Designing a nanobody against a DUF2383 protein

A tyrosine between a leucine and a histidine offers a broad aromatic surface on a helix of the DUF2383 domain-containing protein from Halomonas ilicicola. That protein was the target, and the binder was a nanobody. All structures and binding outcomes described here were computed, not measured.

Target sequence: MDNPVKDKNYDMISSLYHLAQGSEMSKQYARDAEKEGDNDAVQLFNELQRNYSEFGDKIARLLKERL

Starting nanobody: QVQLVESGGGSVQAGGSLRLSCAASGNVDSVVIYGWFRQAPGKEREGVAALFPKIDVTYYADSVKGRFTVSLDNAKNTVYLQMNSLKPEDTALYYCAASLEFPPDSFLRTDSYAYWGQGTQVTVSA

The predicted pose of the binder on its target:
């Protein structure tokens, strides 16, 4: 990315947004896998959803100190 | 497609307050970011405030931080800009904007927004 000047906290806000997006999408992907009976994929996407939420919470906490 | 209609502009003396409204309609559930912009005569349009509906984050230009507050009423799909401690320098045509895509590097650049309202005039007298 050729960006000589970014908004303050752009990286953290962008990360928060994309982690929240990933969490939401992982919920849907687990539902899709359940419809197909793919138990291993269900487990994977549930784990992914939890990790996205966990990292999102960490960034949100840091942002409260900086916004 | 997102449609945006601003209202609430007017004239006020320095130190006063105004609240602008931006009614959003259409594909509002897909909006990633709303922005408020302003354009004073002879100046470029500049970003004032931004709001990310899905993560409840707000972002402000330094010139208005502490004086302006952006908020969203999800039930009415209406974005507000509460402007306090107004100065003559805040005189401008104020625009509401929206994007369905996450901005690539700035939340306050016009290039980051695809949908725009017609604007509402704010005039602050000394």
């Amino acid at each position: 990315m050729d960006n000589p000047v970014k908004d303050k906290n752009y990286d953290m806000i962008s990360s928060l947004y994309h982690l929240a997006q990933g969490s939401e999408m992982s919920k849907q992907y687990a539902r899709d896998a359940e419809k197909e009976g793919d138990n291993d994929a269900v487990q994977l996407f549930n784990e992914l959803q939890r990790n996205y939420s966990e990292f999102g919470d960490k960034i949100a906490r840091l942002l409260k100190e900086r916004l | 497609q997102v449609q945006l209609v601003e209202s609430g502009g007017g004239s006020v003396q320095a130190g006063g307050s105004l609240r602008l409204s931006c009614a959003a309609s259409g594909n509002v559930d897909s909006v990633v970011i709303y922005g408020w912009f302003r354009q004073a005569p002879g100046k470029e349009r500049e970003g004032v405030a931004a709001l990310f509906p899905k993560i409840d984050v707000t972002y402000y230009a330094d010139s208005v931080k502490g004086r302006f507050t952006v908020s969203l009423d999800n039930a009415k799909n209406t974005v507000y800009l509460q402007m306090n401690s107004l100065k003559p320098e805040d005189t401008a045509l104020y625009y509401c904007a929206a994007s369905l895509e996450f901005p690539p590097d700035s939340f306050l650049r016009t290039d980051s927004y695809a949908y725009w309202g017609q604007g509402t005039q704010v005039t602050v007298s000394a």

Residues are numbered sequentially along each chain, without an antibody numbering scheme. The tyrosine, target Y17, was initially met by all three binding loops, through V32 in CDR1, I55 in CDR2 and F102 in CDR3. Binder F52, V57 and F107 lay against target I13, while CDR3 hydrogen-bonded to target Y10 and to D7 in the preceding loop. Each variant was built on, and compared with, the best design up to that point, called the current lead.

1. F107L and L108I in CDR3 were predicted to be unfavorable for binding. L107 still packed against target Y10 and I13 but lost the phenylalanine's packing and backbone hydrogen bond with D7, and I108 gave up a marginal D7 contact. Binder Y59 gained a hydrogen bond to D7, apparently too little compensation. The starting design remained the current lead.

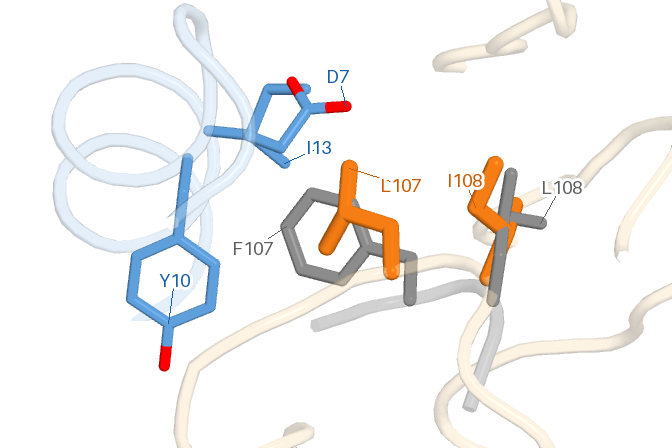
F107L and L108I near target D7, Y10 and I13, with old side chains in gray, new ones in orange and target residues in blue. Dashes in these pictures mark polar contacts in a single prediction; the text follows the consensus of the predictions, so the two can differ.

2. With S106D and L108D in CDR3, predicted affinity fell. S106 had hydrogen-bonded to target D7, whereas D106 placed a negative charge beside that aspartate, probably causing repulsion. D108 made no steady contact, and binder F107 lost its backbone bond to D7, although Y59 again gained a bond there. Neither replacement was kept.

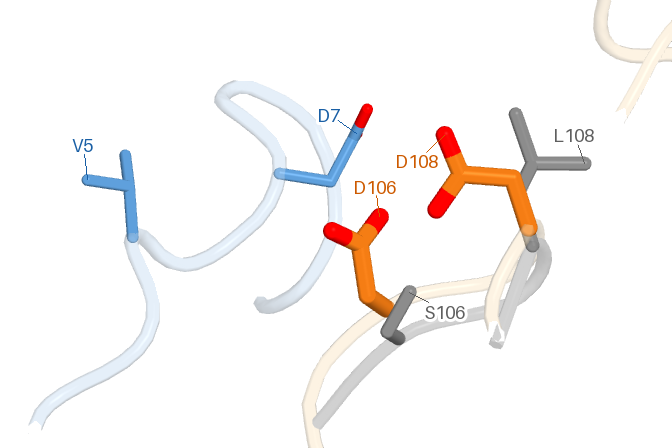
S106D and L108D with target V5 and D7.

3. For modelled binding, F102M and F107Y in CDR3 were detrimental. F102 had spanned target Y10, I13, S14, Y17 and H18, but methionine reached only Y17. Y107 added hydrogen bonds to the backbone of target Y10 and S14 while losing its packing on D7. The pair was dropped, and the likeliest cost was trading a broad ring at 102 for a narrow, flexible chain.

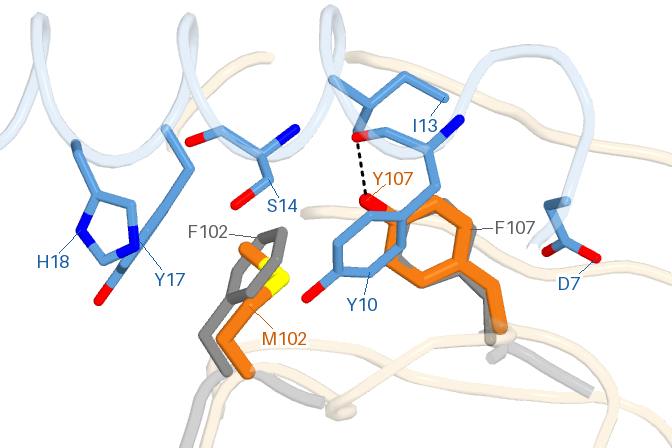
F107Y and F102M with target D7, Y10, I13, S14, Y17 and H18.

4. K54L and Y59W in CDR2 came out favorable in the prediction. K54 had made no steady contact, whereas leucine packed against target Y17, A20 and Q21, covering more of the helix. The larger ring of W59 kept the contact with target D7 and added K8 and I13. Either could have helped by burying more surface, and both entered the current lead.

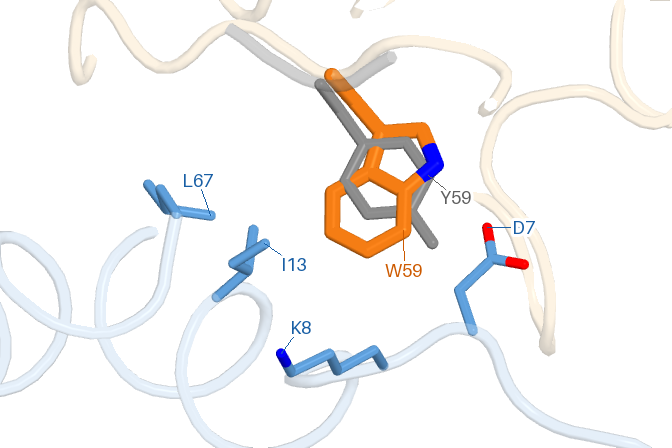
Y59W with target D7, K8, I13 and L67.

5. The binder next received V28T in CDR1, W59Y in CDR2, and D105G and S106F in CDR3, and its predicted affinity rose. F106 exchanged serine's hydrogen bond to target D7 for packing along P4, V5, K6 and D7. G105 kept the backbone-to-backbone bond with D7, added a backbone bond to target Y10 and removed a negative charge near D7. Y59 touched target D7 and I13 but not K8, binder F107 stopped packing on D7, and position 28 stayed out of contact. The wider grip on the target's loop was a plausible explanation, though no replacement was isolated. All four were carried forward.

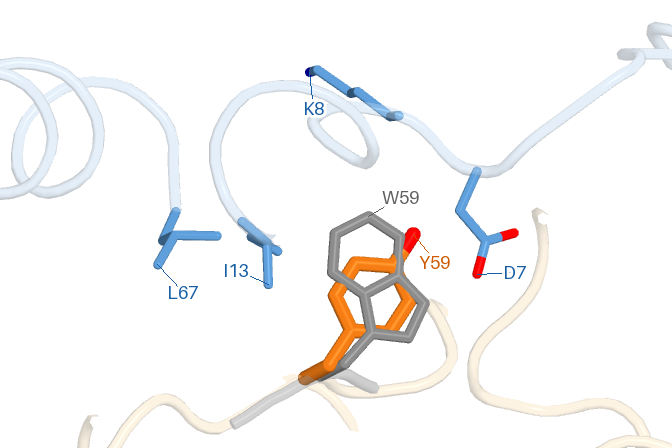
W59Y with target D7, K8, I13 and L67.

6. F102W and P103N in CDR3 were strongly detrimental to predicted binding. F102 had covered the target helix from Y10 to H18, and the backbone of P103 had bonded to Y10. The variant could not be placed reliably, so its contacts were unknown. Tryptophan may have been too bulky, or losing proline may have loosened the loop. The current lead stood.

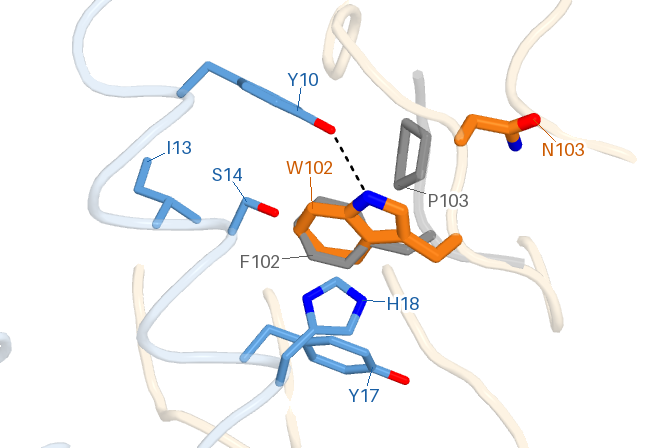
F102W and P103N with target Y10, I13, S14, Y17 and H18.

7. F52Y and I55F in CDR2, with F102G and F107S in CDR3, were computed to be highly unfavorable. The original side chains had together covered much of the target helix, including Y10, I13, L16 and Y17. No trustworthy binding arrangement emerged, and the set was discarded. Removing both CDR3 rings probably stripped away essential packing, leaving the CDR2 replacements impossible to judge.

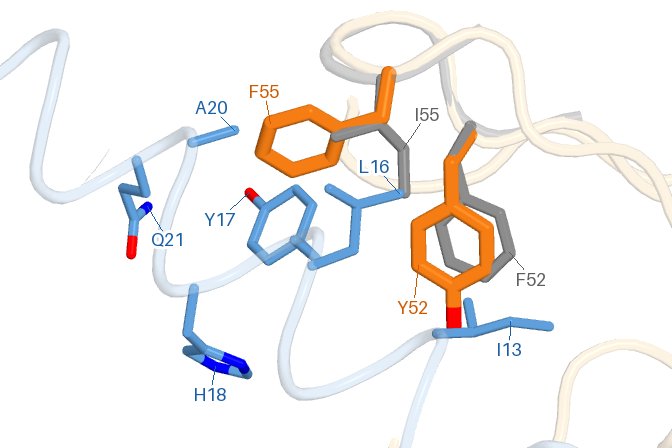
I55F and F52Y, with the variant laid onto the earlier design's pose, beside target I13, L16, Y17, H18, A20 and Q21.

8. When L54K in CDR2 was combined with A114S in CDR3, expected affinity dropped. Restoring lysine removed the packing on target Y17, A20 and Q21, while position 114 made no steady contact with either side chain. This pointed to leucine as a useful part of variant 4, and the current lead kept it.

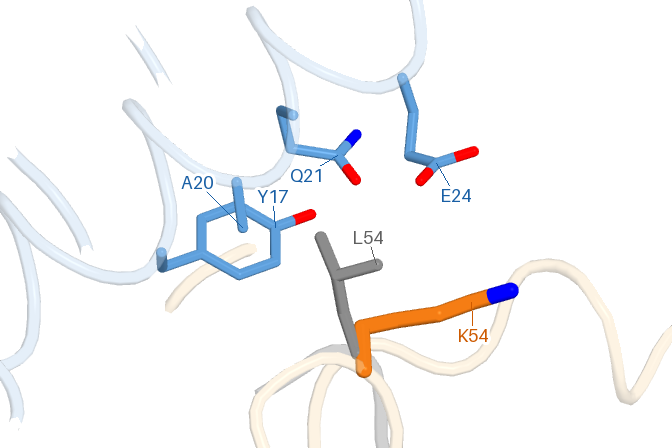
L54K with target Y17, A20, Q21 and E24.

9. V57F in CDR2 and F106Y in CDR3 were detrimental to computed binding. F57 reached beyond target I13 to L63 and L67, but Y106 only grazed V5, D7 and Y10, giving up phenylalanine's packing along the loop. Binder F107 traded its backbone bond to D7 for packing, and Y59 gained a bond to D7. Either the added hydroxyl or the bulk at 57 could have disturbed the fit, and neither was retained.

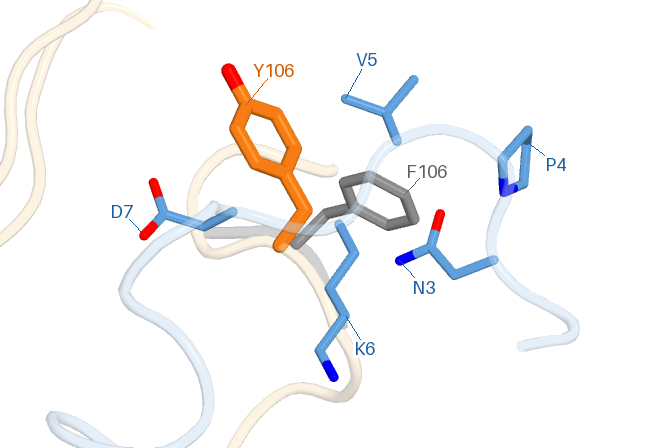
F106Y with target N3, P4, V5, K6 and D7.

10. V32I and I33L in CDR1, with P104K and F106S in CDR3, were unfavorable in the model. Little changed at the first three positions: 32 still met target Y17, 33 made no steady contact, and 104 brushed Y10. S106, however, replaced packing on target P4 through D7 with a hydrogen bond to D7, and binder F102 lost target I13. A new bond from binder Y59 to the target K8 backbone apparently did not offset the lost packing. The current lead was unchanged.

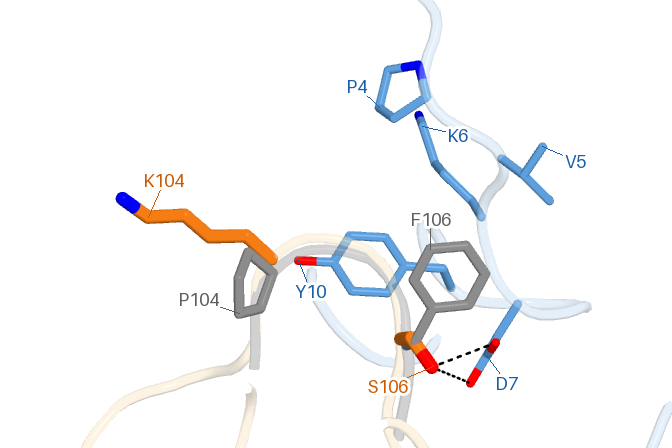
F106S and P104K with target P4, V5, K6, D7 and Y10.

11. With F106S and A114S in CDR3, modelled affinity declined. Serine at 106 again bonded to target D7 in place of packing along the loop, and binder Y59 again bonded to the target K8 backbone. Since position 114 had no steady contact, this rejected pair gave clearer evidence that the ring at 106 was worth more than those polar contacts.

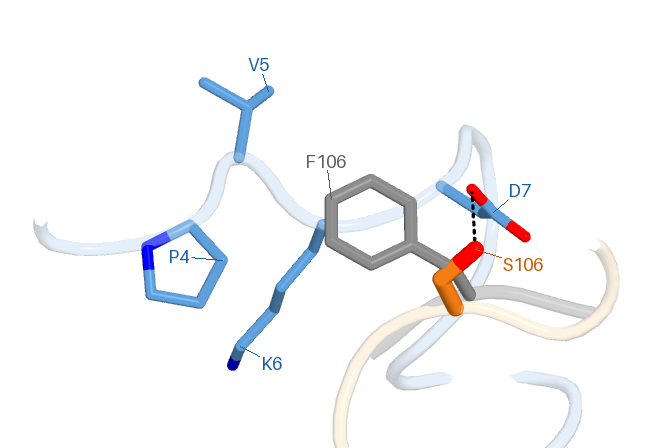
F106S with target P4, V5, K6 and D7.

12. For predicted binding, F102S and F107L in CDR3 were severely detrimental. Both phenylalanines had packed against target Y10 and I13, and without them no reliable complex was obtained. L107 had still allowed a defined interface in variant 1, albeit in an earlier design, so the small polar serine at 102 was the stronger suspect. Both rings stayed in the current lead.

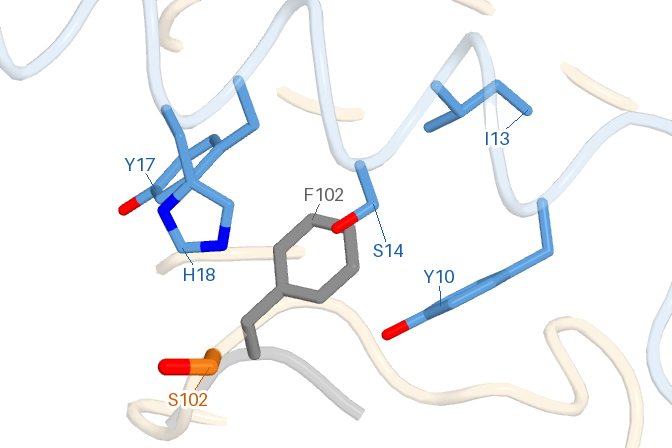
F102S with target Y10, I13, S14, Y17 and H18.

13. V32Y in CDR1, F52L and V57I in CDR2, and F106D in CDR3 were predicted to be very unfavorable. Y32 still met target Y17, L52 still met I13, and I57 extended from I13 to L16 and L67. D106, though, only skimmed target V5 and Y10. Binder F102 lost I13 and F107 lost its backbone bond to D7, while Y59 gained a bond to D7. As in variant 2, aspartate seemed poorly suited near the target's own aspartate, but it could not take sole blame. None of the four was kept.

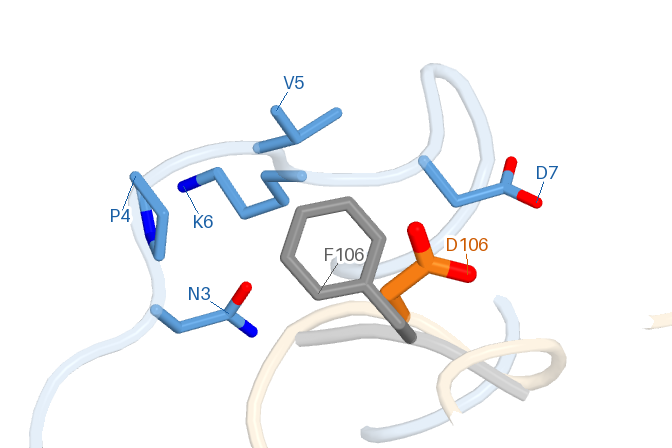
F106D with target N3, P4, V5, K6 and D7.

14. L54K in CDR2, together with G105D, F106S and A114S in CDR3, lowered predicted affinity. K54 lost target Y17, A20 and Q21, and S106 exchanged loop packing for a bond to D7. D105 kept its backbone bond to target D7 but lost the one to Y10, and S114 made no steady contact. Binder P104 gained a backbone bond to Y10 and F107 regained packing on D7. The variant was set aside, its result consistent with the losses in variants 8 and 11.

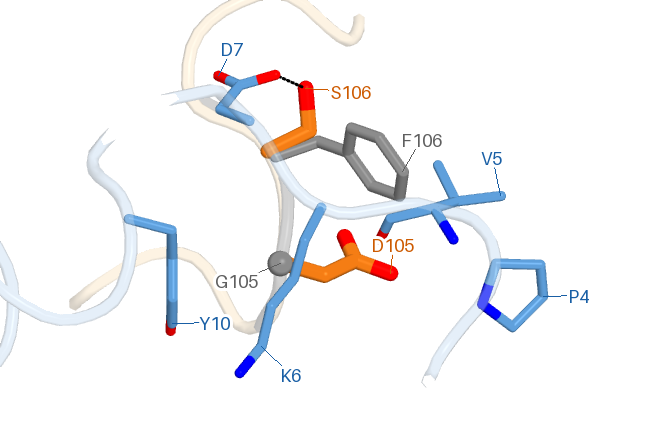
F106S and G105D with target P4, V5, K6, D7 and Y10.

15. V57L in CDR2 and P104K in CDR3 were beneficial for modelled binding. The longer leucine kept target I13 and reached L67, and binder F107 resumed packing on D7. K104, like the proline, only brushed target Y10, so its contacts explained little. The added hydrophobic contact was a plausible gain, but reaching L67 had not been enough in variants 9 and 13. This pair joined the current lead.

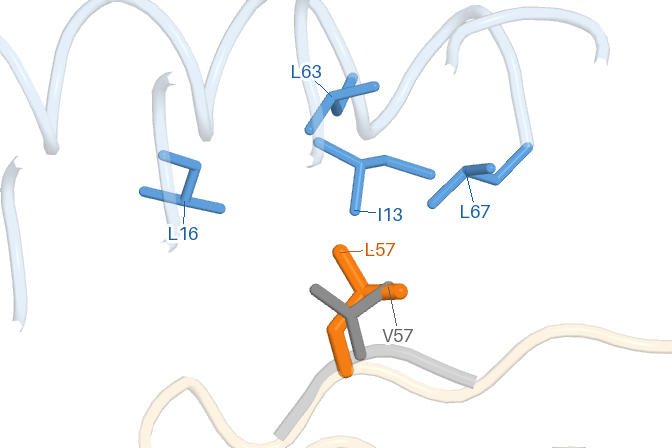
V57L with target I13, L16, L63 and L67.

16. F106S and F107P in CDR3 were computed to be strongly unfavorable. S106 lost the packing on target V5, K6 and D7, only grazing D7 and Y10. P107 lost the packing on D7, Y10 and I13 and the backbone bond to D7, consistent with proline having no amide hydrogen to donate. Binder L57 also lost target I13, and a new contact between binder R109 and target P4 seemed a poor substitute. The pair was not adopted.

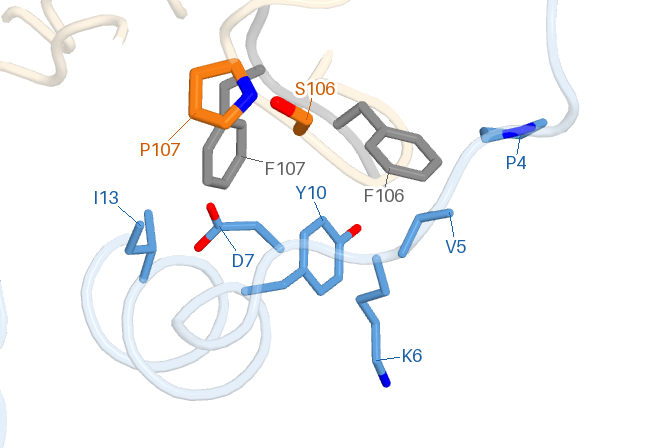
F106S and F107P with target P4, V5, K6, D7, Y10 and I13.

Variant 15 was the best design overall, with a confidently modelled interface and far better predicted binding than the start. It carried V28T, K54L, V57L, P104K, D105G and S106F, with position 59 back at tyrosine.

Final nanobody: QVQLVESGGGSVQAGGSLRLSCAASGNTDSVVIYGWFRQAPGKEREGVAALFPLIDLTYYADSVKGRFTVSLDNAKNTVYLQMNSLKPEDTALYYCAASLEFPKGFFLRTDSYAYWGQGTQVTVSA

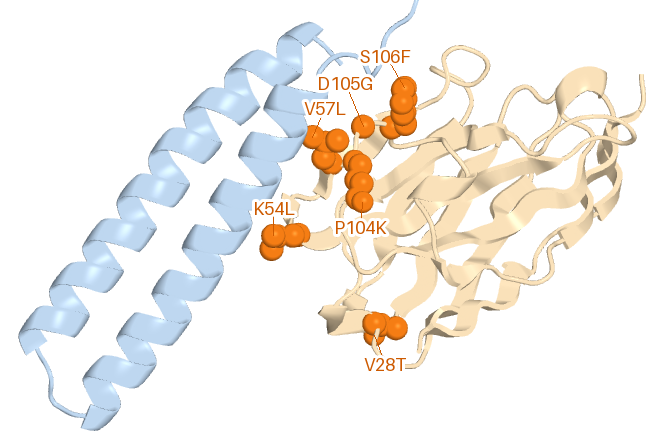
The final complex, with the target in pale blue, the binder in pale orange and side chains that differ from the start as orange spheres.

For this target, the predictions favored hydrophobic coverage of the helix and backbone hydrogen bonds around D7 and Y10. In CDR3, that meant phenylalanine at 102 across target Y10 to H18, at 106 along V5 to D7, and at 107 against D7, Y10 and I13, with the backbones of P103, G105 and F107 supplying the bonds. In CDR2, it meant leucine at 54 over target Y17, A20 and Q21 and leucine at 57 between I13 and L67. Binder V32, F52, I55 and Y59 completed the surface, though their individual requirements were not established.

The predictions argued against replacing any of those three CDR3 phenylalanines, placing aspartate at 106 near target D7, putting proline at 107, or restoring lysine at 54. Because replacements always came in groups, these preferences were inferences, but variants that gave up broad packing repeatedly fared worse in the models even when they gained a side-chain hydrogen bond.